User: The target is an alpha/beta hydrolase-fold protein from Acinetobacter baumannii.

Target sequence: SIVRGIANSKIGFGDLILLLRYFFKLKVSTHPNSQQQSLYGHSFGGLFVLYHFFQKPTAFQRYFAASPSLWFDQGMLFRELEQWQSQKQTVFPMLMTTVGTHEQGGPHTQFNQRINKDDFFKVLENKRSDQFTYWHFNNPAEQHITNLYASLPKALMFASCQNLESCKSLFDEPSQKTAK

Starting minibinder: MTAKELVDYMMRSFAEEAKQLLEEYPDDEEIIDEIIEEQLELLFLRDFVDDNPDLFDDFFGDDDDD

Folding the sequences together gives this model.
């Protein structure tokens, strides 16, 4: 594979950073005890993850999207979110999203300026219920590329927490646990 | 739509947008670098989906796409 070929060459620190980016663009893991499958993606991989999540999939129980490319295709994910939002009650996989607070526009800066990323994540936050567990984190001072690496500890903890209760113990804030 | 069809759509849509951006900003190094990086990401995503078809057999679940 590409990873094995790179390991047999003269790899500098910059090459290692590129290798790590490649390795963590889209990943699947299986929890050894629960057999739950997690899907992780960054950027376009994050878009892939969220699109899959919105289609009510059965293959994965945990979805993690870091810095999803919300700008893509004139806001394709916003349209998918709207359709998903109108669905009747069902039990959903667990979802976590992250964004770096210093992420700038992508190759479509003008379009990125028109979308409000907070609106996208607020809709997801508003859908939380006994049937939909969702966490969003804004990673301080991270930019688009660096948010990939900043998200890995949470992604690993999210994929490896034993069950819903354990995952909530790891990620819930006290205010999230307090009912109104 | 299958996982492969989604990635193929993403690649085609981005290629068209990238062409327009390069025509509009042919000398903007920051835009050029971003386009190259995004294209590389899409190629890695395509390779991952192509190499792991069984992981995405149920990509769309029971949606009525027939």
């Amino acid at each position: 594979s590409i990873v094995r070929g790179i390991a047999n060459s003269k790899i500098g620190f910059g090459d290692l950073i590129l290798l790590l980016r490649y390795f963590f663009k889209l990943k699947v893991s299986t929890h050894p005890n629960s057999q739950q499958q997690s899907l992780y993606g960054h950027s376009f991989g994050g878009l892939f993850v969220l699109y899959h999540f919105f289609q009510k999939p059965t293959a994965f129980q945990r979805y993690f999207a870091a810095s999803p490319s919300l700008w893509f295709d004139q806001g394709m994910l916003f349209r998918e979110l709207e359709q998903w939002q109108s669905q009747k009650q069902t039990v959903f996989p667990m979802l976590m999203t992250t964004v770096g607070t210093h992420e700038q526009g992508g190759p479509h800066t003008q379009f990125n300026q028109r979308i409000n990323k907070d609106d996208f994540f607020k809709v997801l936050e508003n859908k939380r219920s006994d049937q939909f567990t969702y966490w969003h984190f804004n990673n301080p001072a991270e930019q688009h590329i660096t948010n990939l690496y900043a998200s890995l500890p949470k992604a690993l903890m999210f994929a490896s927490c034993q069950n819903l209760e354990s995952c909530k113990s790891l990620f819930d804030e006290p205010s999230q646990k307090t009912a109104k | 739509m299958t996982a492969k069809e989604l990635v193929d759509y993403m690649m085609r849509s981005f290629a068209e947008e990238a062409k327009q951006l390069l025509e509009e900003y042919p000398d903007d190094e920051e835009i050029i670098d971003e386009i190259i990086e995004e294209q590389l990401e899409l190629l890695f995503l395509r390779d991952f989906v192509d190499d792991n078809p069984d992981l995405f057999d149920d990509f769309f679940g029971d949606d009525d796409d027939d």

Expert: All structures and binding effects discussed here are inferred by computation, not observed in experiments.

User: What happens on changing the binder's aspartate 58 to glutamate?

Expert: The modelled interface is essentially unchanged. Asp58, in helix 3, only grazes the target around Thr58 and Ala59, and the longer glutamate finds no steady partner. The starting design remains the reference, the best so far.

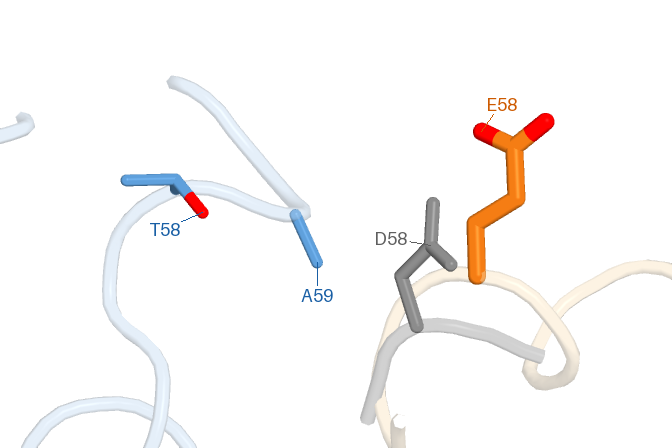
Aspartate 58 to glutamate near target Thr58 and Ala59, with the old side chain gray, the new one orange and target residues blue. Throughout, dashed lines are the polar contacts of just the one model drawn; the text counts only contacts that most of the models share.

User: What about leucine 6 to phenylalanine?

Expert: The modelled interface improves. Leu6, in helix 1, rests against the target's Phe48 and Tyr51. Phenylalanine keeps both and also reaches target Met76, so the larger ring probably fills this hydrophobic patch more fully. This mutant becomes the reference.

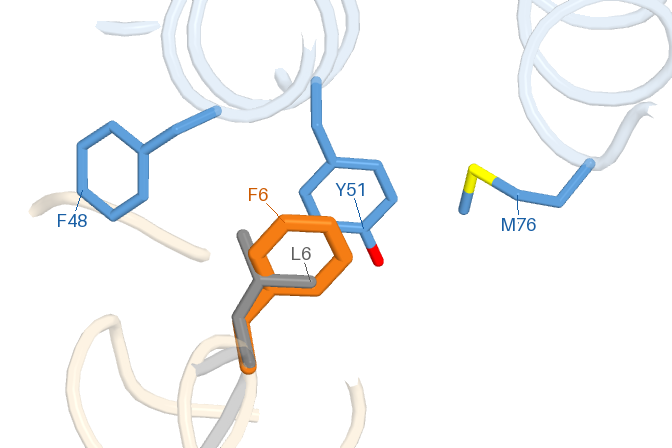
Leucine 6 to phenylalanine, with target Phe48, Tyr51 and Met76.

User: And tyrosine 9 to valine?

Expert: The modelled interface deteriorates sharply. Tyr9, in helix 1, lies against the target's Phe72 and Asp73 and hydrogen-bonds to the latter. Valine, short and without a hydroxyl, holds neither, and the binder shifts position. Tyr9 stays, apparently as an anchor.

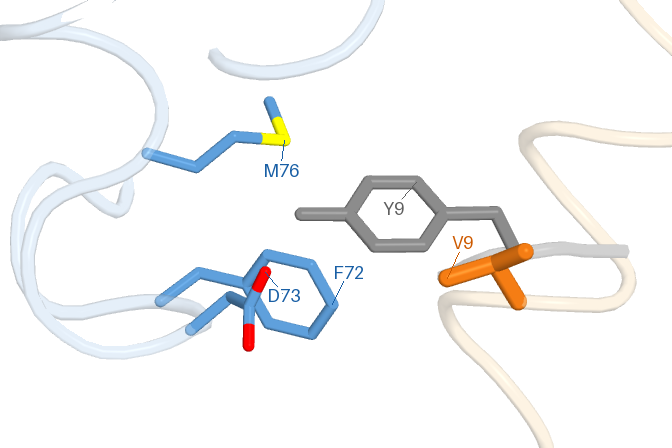
Tyrosine 9 to valine, with target Phe72, Asp73 and Met76.

User: How does glutamate 34 to alanine fare?

Expert: There is little change in the modelled interface. This helix 2 position trades a hydrogen bond to target His108 for nonpolar contact with target Pro107, suggesting the bond is replaceable. The reference keeps glutamate.

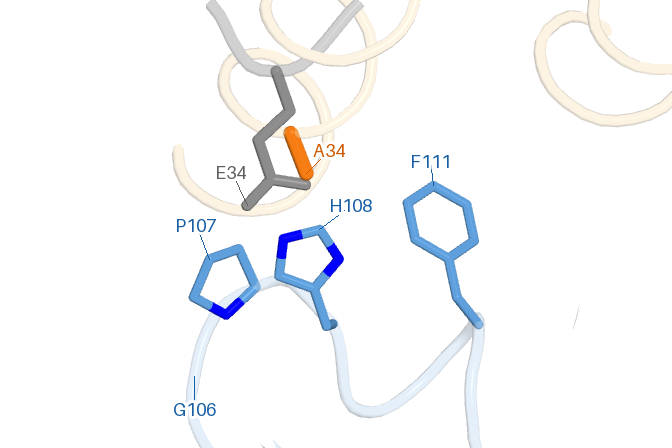
Glutamate 34 to alanine, with target Pro107 and His108.

User: What does phenylalanine 14 to histidine do?

Expert: It improves the modelled interface. In helix 1, Phe14 touches the target's Trp71, whereas histidine leans on target Phe44. The binder's Glu17 gains a hydrogen bond to target His108 and its Glu38 meets Trp71, though some packing elsewhere is lost. A smaller, more polar ring may let these neighbours settle better. His14 joins Phe6 in the reference.

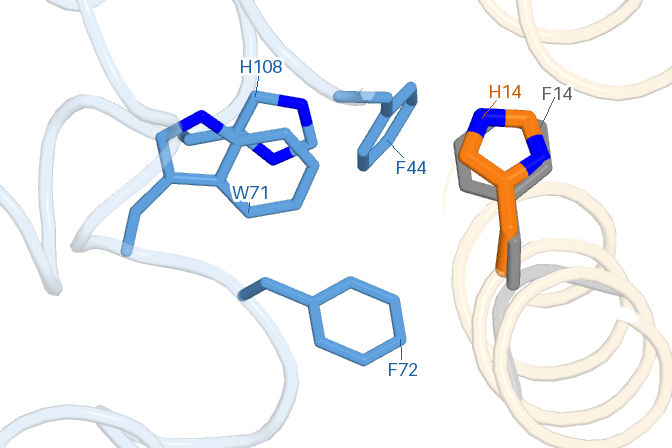
Phenylalanine 14 to histidine, with target Phe44, Trp71 and His108.

User: What comes of serine 13 to isoleucine?

Expert: The modelled interface holds steady. Ser13, in helix 1, touches target Phe72, and isoleucine extends to target Asp73. However, the binder's Glu17 ends up near that same negative charge, which may offset the added contact. Serine stays.

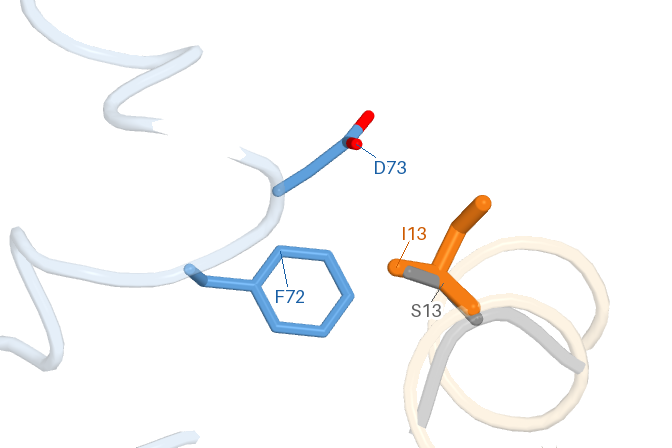
Serine 13 to isoleucine, with target Phe72 and Asp73.

User: Suppose we change phenylalanine 6 to leucine, with His14 now present?

Expert: The modelled interface deteriorates. Leucine retains the target's Phe48 and Tyr51 but loses Leu47 and Met76, and the binder's Tyr9 slips off target Phe72. This again suggests that the patch suits the larger ring, so Phe6 is kept.

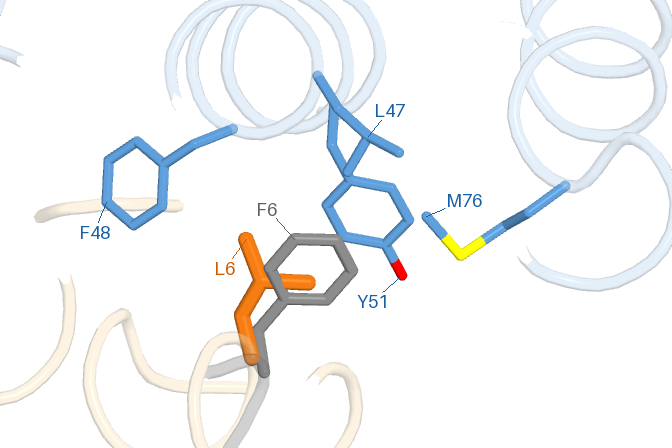
Phenylalanine 6 to leucine, with target Leu47, Phe48, Tyr51 and Met76.

User: How about phenylalanine 56 to tryptophan?

Expert: That leaves the modelled interface much as it was. From helix 3, both rings contact the target's Phe48 and Phe60, and tryptophan adds target Leu39. There seems to be room for extra bulk but no reward, and the reference stands.

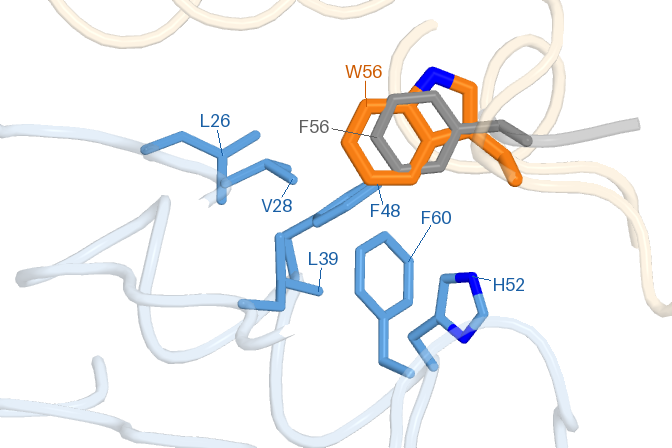
Phenylalanine 56 to tryptophan, with target Leu39, Phe48 and Phe60.

User: What is the effect of valine 49 to histidine?

Expert: A large deterioration of the modelled interface follows. Val49, in helix 2, sits against target Phe48. Histidine loses that contact, the binder shifts, and its Phe56 leaves target Phe60. A bulkier polar ring probably fits poorly in this hydrophobic spot, so valine remains.

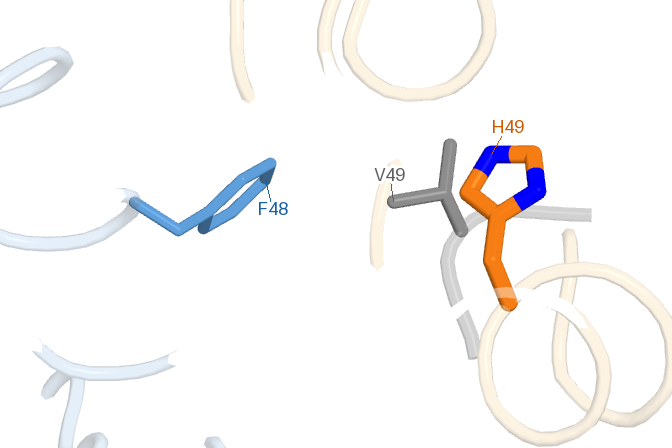
Valine 49 to histidine, with target Phe48.

User: And aspartate 50 to glutamate?

Expert: The modelled interface hardly responds. Neither acid has a lasting target contact from this helix 2 position, and the charge is conserved. The substitution is not kept.

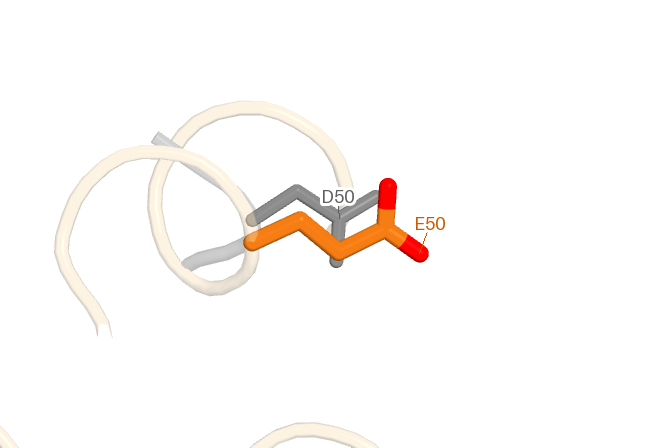
Aspartate 50 to glutamate, with no target residue near enough to draw.

User: What about glutamate 37 to serine?

Expert: The modelled interface comes out about even. Glu37, in helix 2, forms a salt bridge with target Arg21, while serine hydrogen-bonds to target Tyr22 instead. That bond and some new packing elsewhere may compensate for the lost charge pair. Glu37 stays.

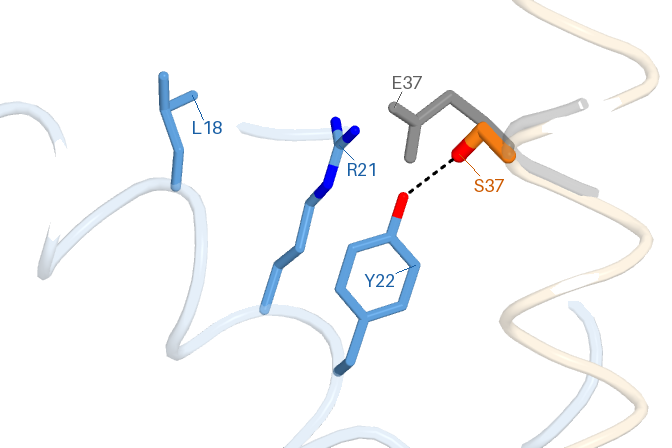
Glutamate 37 to serine, with target Arg21 and Tyr22.

User: How does the mutant with leucine 45 to glycine do?

Expert: Its modelled interface deteriorates severely, and the binder can no longer be placed with confidence. Leu45, in helix 2, nestles against the target's Leu26, Phe44 and Gly45. Glycine removes that hydrophobic side chain and may also destabilize the helix. Leucine is retained.

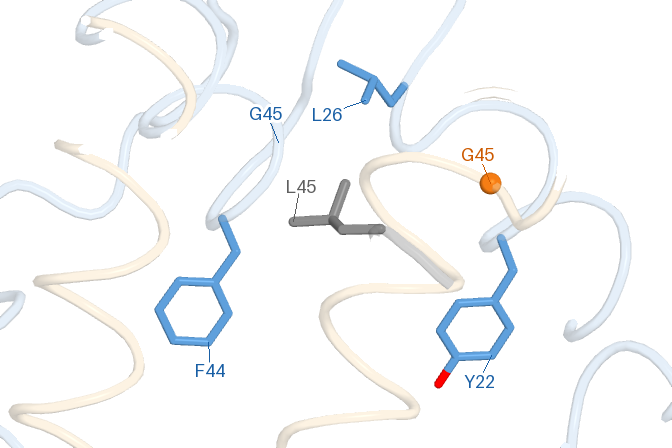
Leucine 45 to glycine, laid onto the reference's pose, with target Leu26, Phe44 and Gly45.

User: What happens with leucine 40 to aspartate?

Expert: The modelled interface improves. Leu40, in helix 2, only brushes target Tyr22, and aspartate has no steady partner, so direct contacts do not explain the gain. Elsewhere, the salt bridge to target Lys25 passes from the binder's Glu41 to its Glu37, while binder Leu55 and Phe56 pick up target Phe60 and Leu39, respectively. The effect may be indirect. Asp40 enters the reference.

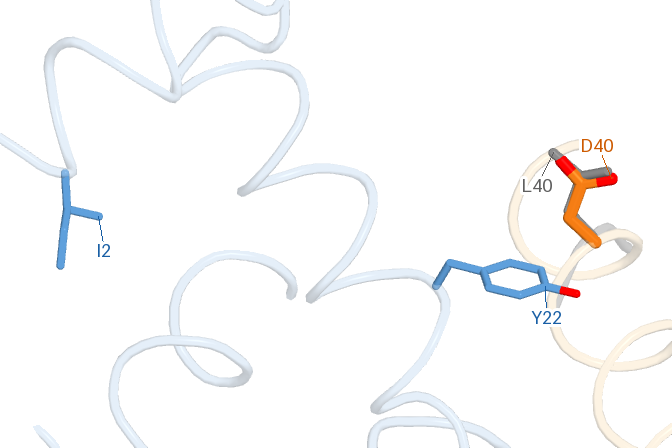
Leucine 40 to aspartate, with target Ile2 and Tyr22.

User: With Asp40 in place, what does serine 13 to isoleucine do?

Expert: Once more, the modelled interface is about the same. Isoleucine adds target Asp73 to the Phe72 contact, but the binder's Glu17 again approaches Asp73 and loses its hydrogen bond to target His108. These effects may cancel, and Ser13 remains.

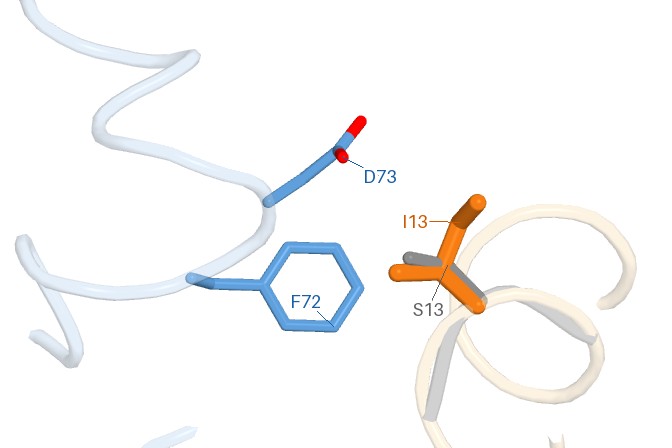
Serine 13 to isoleucine in the Asp40 design, with target Phe72 and Asp73.

User: And leucine 45 to isoleucine?

Expert: No real change appears in the modelled interface. Isoleucine preserves the contacts with the target's Leu26, Phe44 and Gly45 and adds target Phe48. Taken with the glycine mutant, this suggests that hydrophobic bulk matters more than exact branching. The reference keeps leucine.

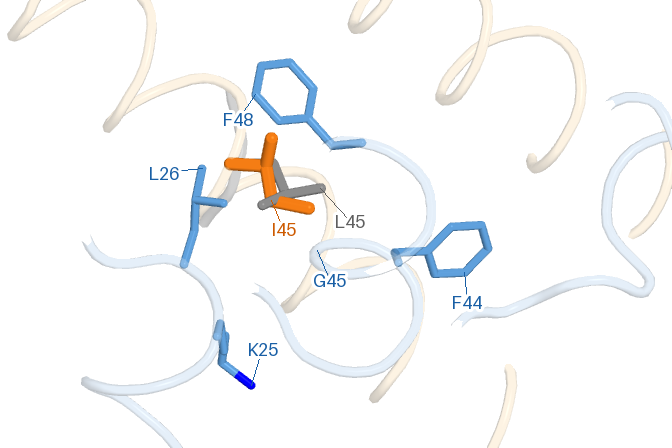
Leucine 45 to isoleucine, with target Leu26, Phe44, Gly45 and Phe48.

User: What about phenylalanine 60 to asparagine?

Expert: The modelled interface stays roughly level. The binder's Phe60, in helix 3, touches the target's Phe48, Tyr51 and His52, and asparagine gives up all of them. The contacts do not explain why this costs so little. The reference is unchanged.

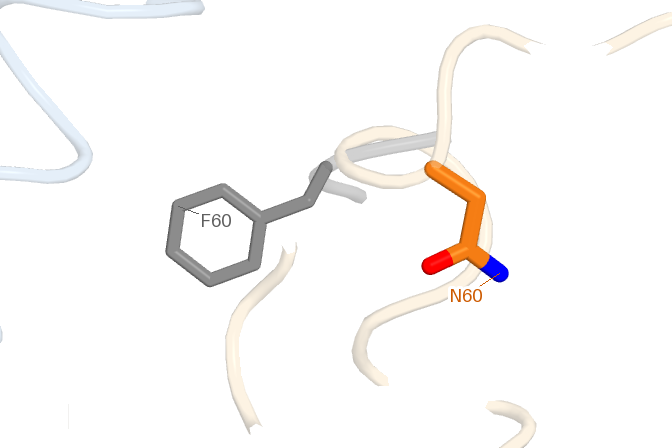
Phenylalanine 60 to asparagine, with the old binder laid onto the new pose and no target residue near enough to draw.

User: Which design is best overall, and what does this target want from a binder?

Expert: The best design carries leucine 6 to phenylalanine, phenylalanine 14 to histidine and leucine 40 to aspartate. Its interface is confidently predicted and greatly improved over the start.

Final sequence: MTAKEFVDYMMRSHAEEAKQLLEEYPDDEEIIDEIIEEQDELLFLRDFVDDNPDLFDDFFGDDDDD

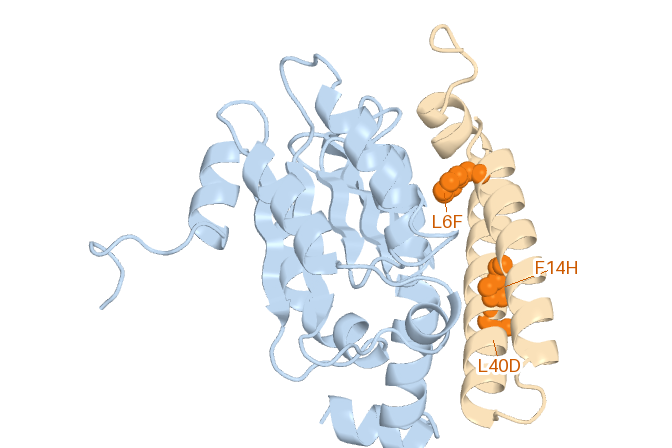
The whole final complex, with the target pale blue, the binder pale orange and side chains that differ from the start as orange spheres.

The predictions favor covering the target's hydrophobic surface around Leu26, Phe44, Phe48, Tyr51 and Phe72. On binder helix 1, they favor phenylalanine over leucine at 6 to reach target Met76, tyrosine at 9 to meet target Phe72 and hydrogen-bond to Asp73, and histidine over phenylalanine at 14. On helix 2, they favor leucine or isoleucine at 45, compact nonpolar valine at 49, and aspartate over leucine at 40, which lies off the main contact surface.

Binder positions 13, 34, 37, 50, 56, 58 and 60 tolerate the substitutions tried, so an added contact alone does not promise tighter predicted binding. The changes to avoid are shrinking the side chains at 6, 9 or 45 and putting a bulky polar residue such as histidine at 49.